Student: The target is a bacterial helix-turn-helix protein: MTPLSIATLRKNMNLSQAEFAQLFGAHFMTISKWERGIVAPSAYQEALLQQFERAVEAKQKQAAEEIKRLLVGAGVVAALAWLFTVK

The starting minibinder is: MSEAERRLRRKERLVDEYLAREDAPEVAELDGVPYTRDDIREDLEAFEVSFRLYERGQISRSYHLLNYRSFRRDLAEPLREELEALKRRS

All structures here are computed, so every effect on binding is a prediction rather than a measurement.

What happens with serine 70 to glycine, in the binder's third helix?

Tutor: Ser70 hydrogen-bonds to the target's His27 and rests against both it and Met29. The substitution is predicted to boost binding, and this mutant becomes the baseline. Gly70 hardly reaches either residue, and the binder's Val49 loses its packing on Ser16 and Ala18. Removing the side chain may let the helix settle closer, and the binder's Arg73 no longer sits near the like-charged target Lys33.

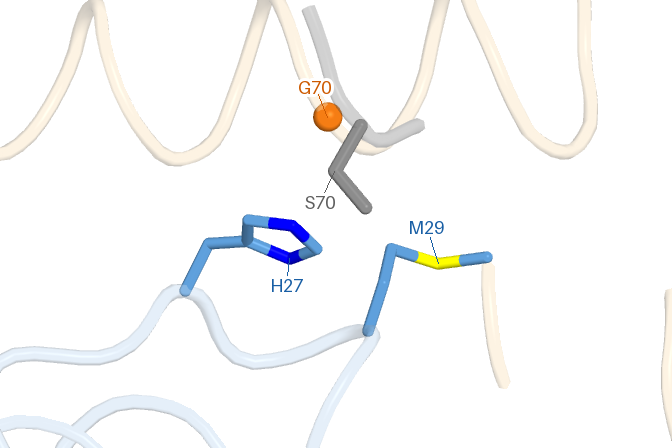
Serine 70 to glycine beside the target's His27 and Met29, with the old side chain gray, the new residue orange and the target blue. Here and below, any dashes link polar atoms that lie close in one sampled model; some don't hold up in repeat predictions, and the text doesn't count them.

Student: What about serine 50 to phenylalanine with asparagine 67 to isoleucine?

Tutor: Both touch the target's Phe28, Ser50 from the second helix and Asn67 from the third. Asn67 also contacts His27 and hydrogen-bonds to the Phe28 backbone. The mutant is expected to be a much weaker binder, with no reliable pose. Isoleucine's side chain cannot make that bond and phenylalanine may crowd the site, but their effects cannot be separated.

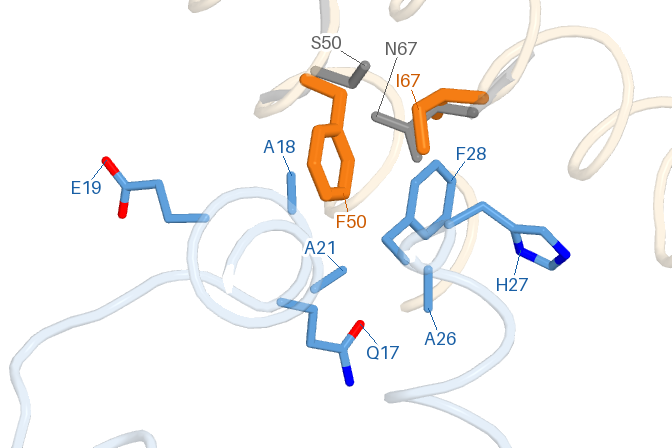
Serine 50 to phenylalanine and asparagine 67 to isoleucine, overlaid on the baseline pose near the target's Ala18, His27 and Phe28.

Student: And tyrosine 35 to lysine with phenylalanine 47 to tyrosine?

Tutor: Tyr35, on the second strand, lies against the target's Arg36, while Phe47, in the second helix, meets Phe28. The pair is predicted to impair binding severely, leaving the placement uncertain. Lysine would bring a positive charge near arginine, and tyrosine would add a hydroxyl to a nonpolar contact. Either could be responsible.

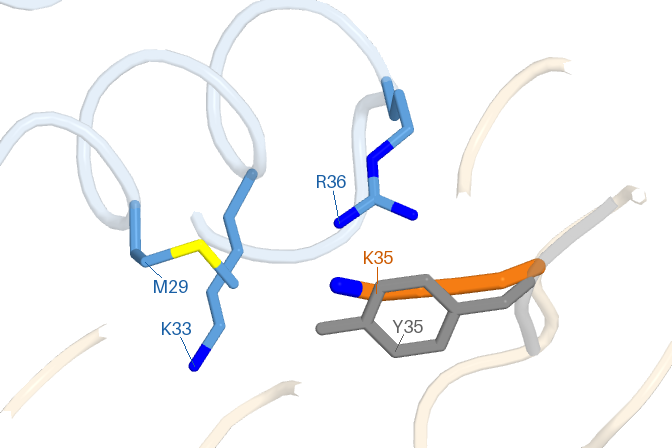
Tyrosine 35 to lysine, overlaid on the baseline pose near the target's Met29, Lys33 and Arg36.

Student: How does glycine 70 to glutamine fare?

Tutor: Gly70 only grazes the target's His27 and Met29. The modelled interface deteriorates sharply, and no dependable arrangement emerges. Since glycine also outdoes serine, there is probably little room for a side chain here.

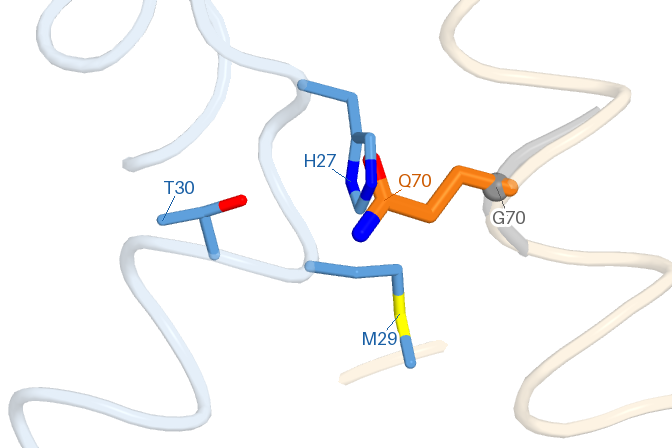
Glycine 70 to glutamine, overlaid on the baseline pose near the target's His27, Met29 and Thr30.

Student: What does tyrosine 63 to arginine do?

Tutor: Tyr63, in the third helix, rests on the target's Gln22 and Ala26 and hydrogen-bonds to their backbones. Arginine is predicted to weaken binding greatly, without a convincing pose. A flexible, charged chain seems a poor replacement for a flat ring on this surface.

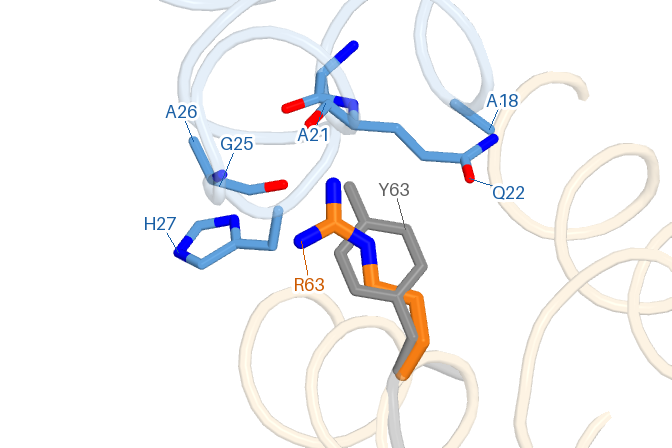
Tyrosine 63 to arginine, overlaid on the baseline pose near the target's Gln22, Ala26 and His27.

Student: And aspartate 39 to asparagine?

Tutor: Asp39, in the second helix, touches the target's Arg36 and forms a salt bridge with it. The modelled interface improves, making this the baseline. Asn39 keeps the packing without the charge pair, and the binder's Pro34 gains a backbone hydrogen bond to Arg36. The neutral amide may let the arginine sit better against that strand.

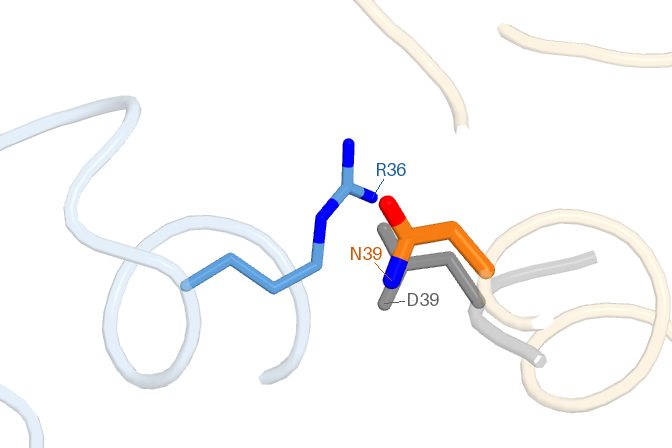
Aspartate 39 to asparagine beside the target's Arg36.

Student: What about glycine 70 to phenylalanine with phenylalanine 71 to isoleucine?

Tutor: Gly70 skims the target's His27 and Met29, while its neighbor Phe71 presses on Phe28 and Met29. Together the substitutions are predicted to diminish binding drastically, and the binder finds no credible position. Crowding at 70 would fit the glutamine mutant, though losing the ring at 71 could also contribute.

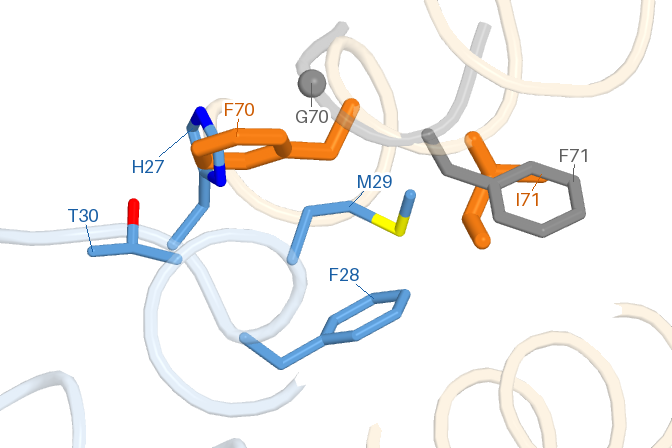
Glycine 70 to phenylalanine and phenylalanine 71 to isoleucine, overlaid on the baseline pose near the target's His27, Phe28 and Met29.

Student: How about valine 49 to methionine?

Tutor: Val49, in the second helix, just brushes the target's Ser16. A weaker binder is expected. Met49 makes no more contact, while the binder's Asp43 loses a salt bridge to Arg36 and Phe71 loses Met29. The local contacts do not explain those shifts.

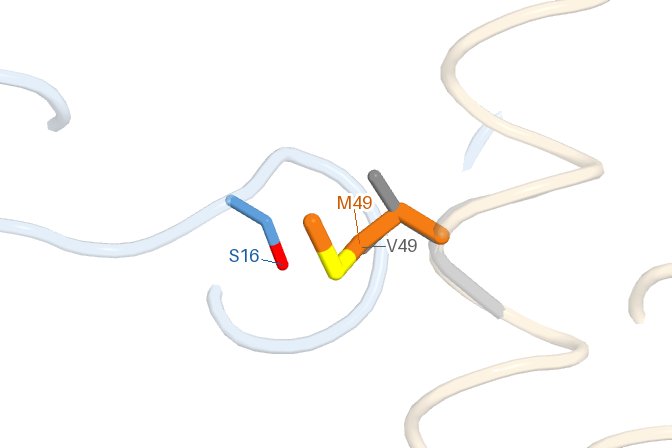
Valine 49 to methionine near the target's Ser16, with the baseline overlaid on the mutant's pose.

Student: And alanine 46 to glutamate?

Tutor: Ala46, also in the second helix, touches the target's Phe28. Glutamate is predicted to strengthen binding and joins the baseline. Glu46 keeps that contact, adds Gln17, and hydrogen-bonds to the backbones of Gln17 and Ala18. These lie at the start of a target helix, where free backbone NH groups suit a carboxylate, which likely explains the gain. Elsewhere, the binder's Leu75 gains Met29, although Ser50 leaves Phe28 and Asp43 loses its salt bridge to Arg36.

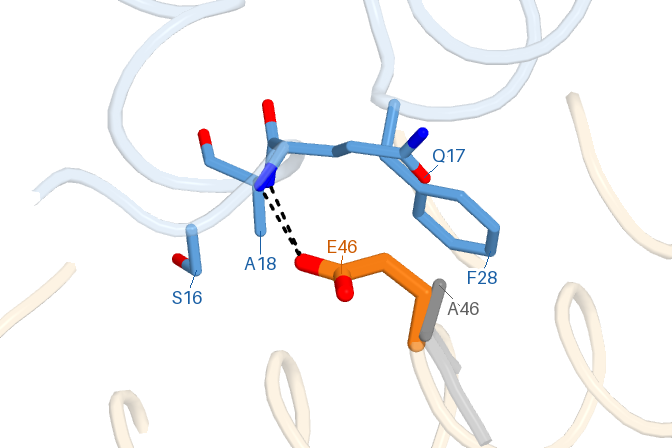
Alanine 46 to glutamate near the target's Ser16, Gln17, Ala18 and Phe28.

Student: What happens with tyrosine 35 to phenylalanine?

Tutor: Tyr35 leans on the target's Arg36. Predicted binding is essentially unchanged, so the baseline keeps tyrosine. Phe35 holds Arg36 and also reaches Met29, suggesting that the ring matters more than its hydroxyl.

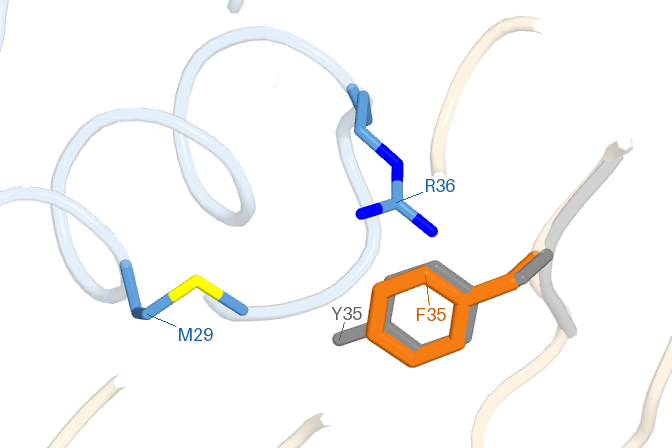
Tyrosine 35 to phenylalanine near the target's Met29 and Arg36, with the baseline overlaid on the mutant's pose.

Student: And proline 34 to aspartate with arginine 73 to isoleucine?

Tutor: Pro34, on the second strand, contacts the target's Ile38 and makes a backbone hydrogen bond to Arg36. Arg73, in the third helix, scarcely meets His27. This mutant is expected to be a far weaker binder, with its pose unresolved. Aspartate may disturb the strand's shape and its nonpolar contact, but neither substitution is examined alone.

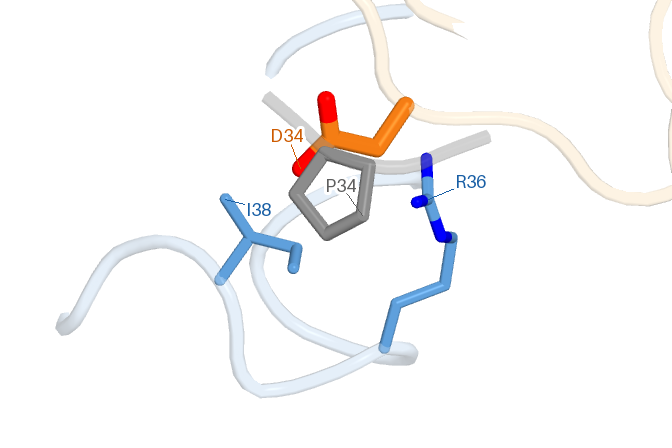
Proline 34 to aspartate, overlaid on the baseline pose near the target's Arg36 and Ile38.

Student: What does leucine 75 to asparagine do?

Tutor: Leu75, in the third helix, sits against the target's Met29. The substitution is predicted to impair binding. Asn75 hardly reaches Met29, and the binder's Tyr63 loses a hydrogen bond to the Ala18 backbone. A shorter, polar side chain probably covers the greasy methionine less well.

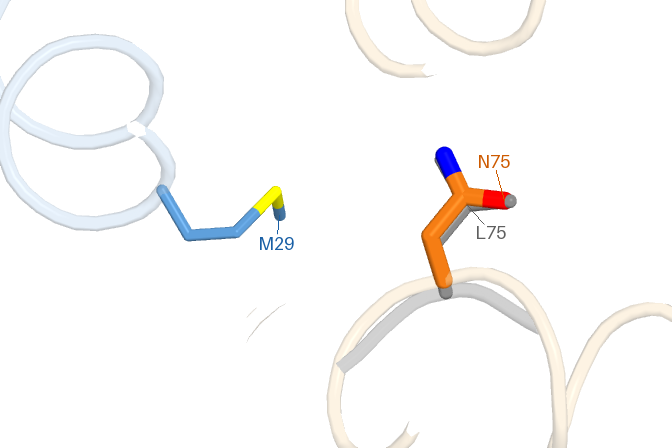
Leucine 75 to asparagine near the target's Met29, with the baseline overlaid on the mutant's pose.

Student: How about tyrosine 35 to leucine with tyrosine 63 to threonine?

Tutor: Tyr35 rests on the target's Arg36. Tyr63 rests on Gln22 and hydrogen-bonds to the backbones of Ala18, Gln22 and Ala26. The modelled interface deteriorates. Leu35 still meets Arg36, but Thr63 only grazes Gln22. Arg36 gains salt bridges to the binder's Glu42 and Asp43 and changes how it bonds to Asn39, while Pro34 loses both Arg36 and Ile38. Removing either ring could account for the decline.

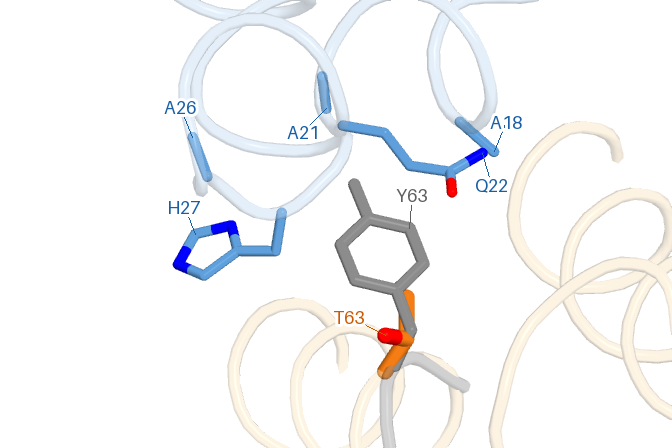
Tyrosine 63 to threonine near the target's Ala18, Gln22 and Ala26.

Student: And arginine 10 to aspartate?

Tutor: Arg10, in the first helix, has no lasting contact with the target. Predicted binding stays about level, and the baseline stands. Asp10 is also clear of the interface, which probably makes the charge reversal tolerable. The binder's Tyr63 loses its bond to Ala18 at no evident cost.

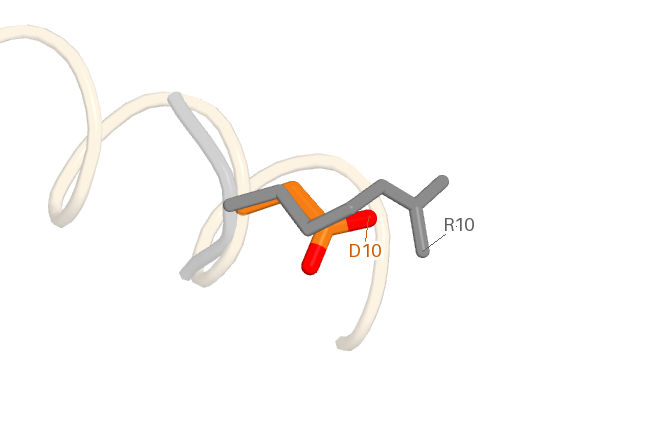
Arginine 10 to aspartate, with no target residue close enough to draw.

Student: What about serine 50 to tryptophan?

Tutor: Ser50 now only brushes the target's Ala18. Tryptophan is predicted to weaken binding severely, and no trustworthy pose remains. As with the mutant carrying phenylalanine here, a large ring may simply not fit.

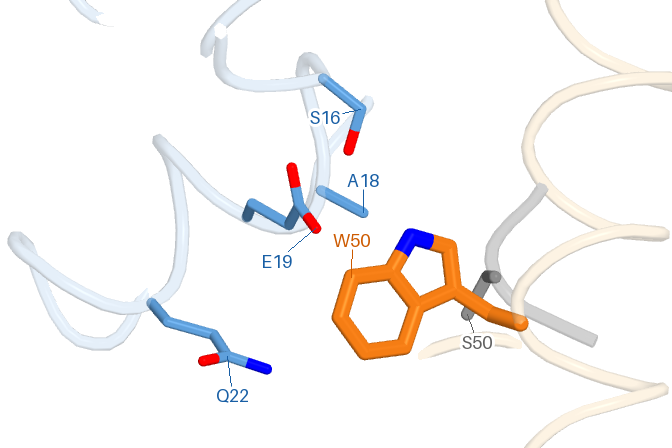
Serine 50 to tryptophan, overlaid on the baseline pose near the target's Ser16, Ala18, Glu19 and Gln22.

Student: And glutamate 77 to aspartate?

Tutor: Glu77, in the third helix, makes no consistent target contact. The mutant is expected to bind about as well, and the baseline retains glutamate. Asp77 makes none either. The binder's Tyr63 loses its bonds to the Ala18 and Gln22 backbones, so those may contribute little.

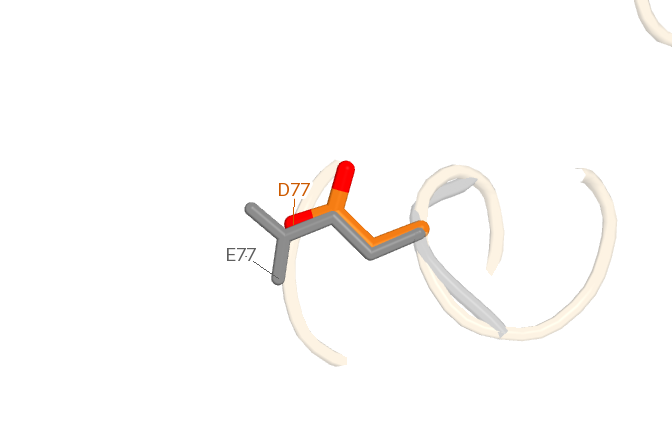
Glutamate 77 to aspartate, with the baseline overlaid on the mutant's pose and no target residue close enough to draw.

Student: How does tyrosine 35 to valine fare?

Tutor: Tyr35 lies along the target's Arg36. Valine is predicted to diminish binding greatly. Val35 only skims Arg36 and Ile38, the binder's Pro34 loses both, and Asn39 loses its hydrogen bond to Arg36. New salt bridges, from the binder's Asp31 to Lys33 and Asp43 to Arg36, do not compensate. Valine is probably too short to support the arginine as a ring does.

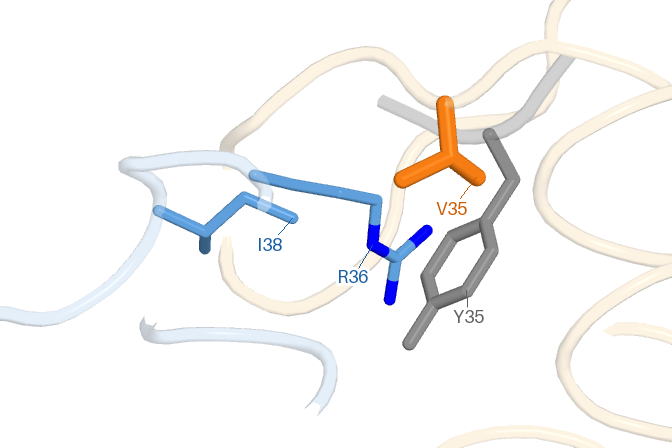
Tyrosine 35 to valine near the target's Arg36 and Ile38, with the baseline overlaid on the mutant's pose.

Student: And lysine 11 to phenylalanine with tyrosine 63 to phenylalanine?

Tutor: Lys11, in the first helix, has no regular target contact. Tyr63 rests on the target's Gln22 and bonds to the backbones of Ala18, Gln22 and Ala26. The pair is predicted to improve binding and becomes the baseline. Phe11 stays off the interface, while Phe63 keeps Gln22 without the hydrogen bonds. The binder's Ile59 gains packing on Gln22 and Leu66 on Ala26, though Asp74 loses packing on Lys33. Closer nonpolar contact may help, but neither substitution can be credited alone.

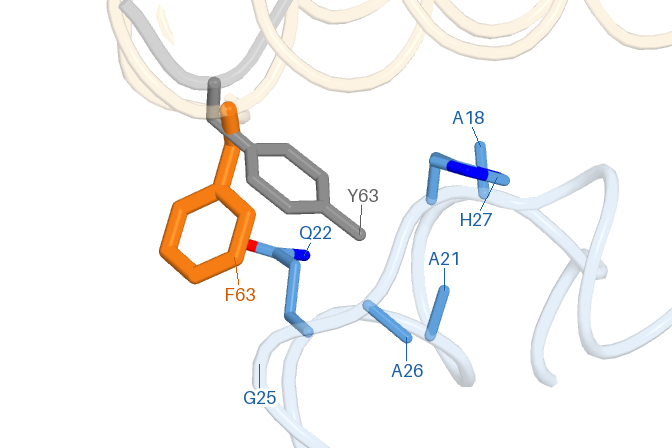
Tyrosine 63 to phenylalanine near the target's Ala18, Gln22 and Ala26.

Student: Which design is best overall?

Tutor: That mutant, carrying Phe11, Asn39, Glu46, Phe63 and Gly70. Its modelled interface is confident, and it is expected to be a much stronger binder than the starting design.

Its sequence is: MSEAERRLRRFERLVDEYLAREDAPEVAELDGVPYTRDNIREDLEEFEVSFRLYERGQISRSFHLLNYRGFRRDLAEPLREELEALKRRS

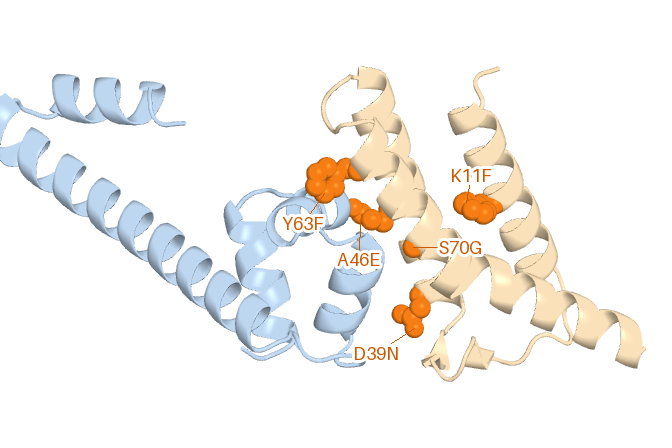
The final complex, with the target pale blue, the binder pale orange and side chains that differ from the start as orange spheres.

Student: What does this target want from a binder?

Tutor: The predictions favor nonpolar cover for the target's Phe28 and Met29, supplied by the binder's Phe47, Phe71 and Leu75. Polar groups meet the target's backbone, Glu46 at Gln17 and Ala18, and Asn67 at Phe28. The target's Arg36 is best served by an aromatic ring at binder position 35, neutral asparagine at 39 and the backbone of Pro34. A ring at 63 suits the target's Gln22, and its hydroxyl appears dispensable.

They also favor keeping binder position 70 as glycine and position 50 small. The things to avoid are bulk at those sites, valine at 35, arginine at 63, methionine at 49 and a short polar residue at 75. Extra salt bridges to Arg36 do not appear to make up for lost packing.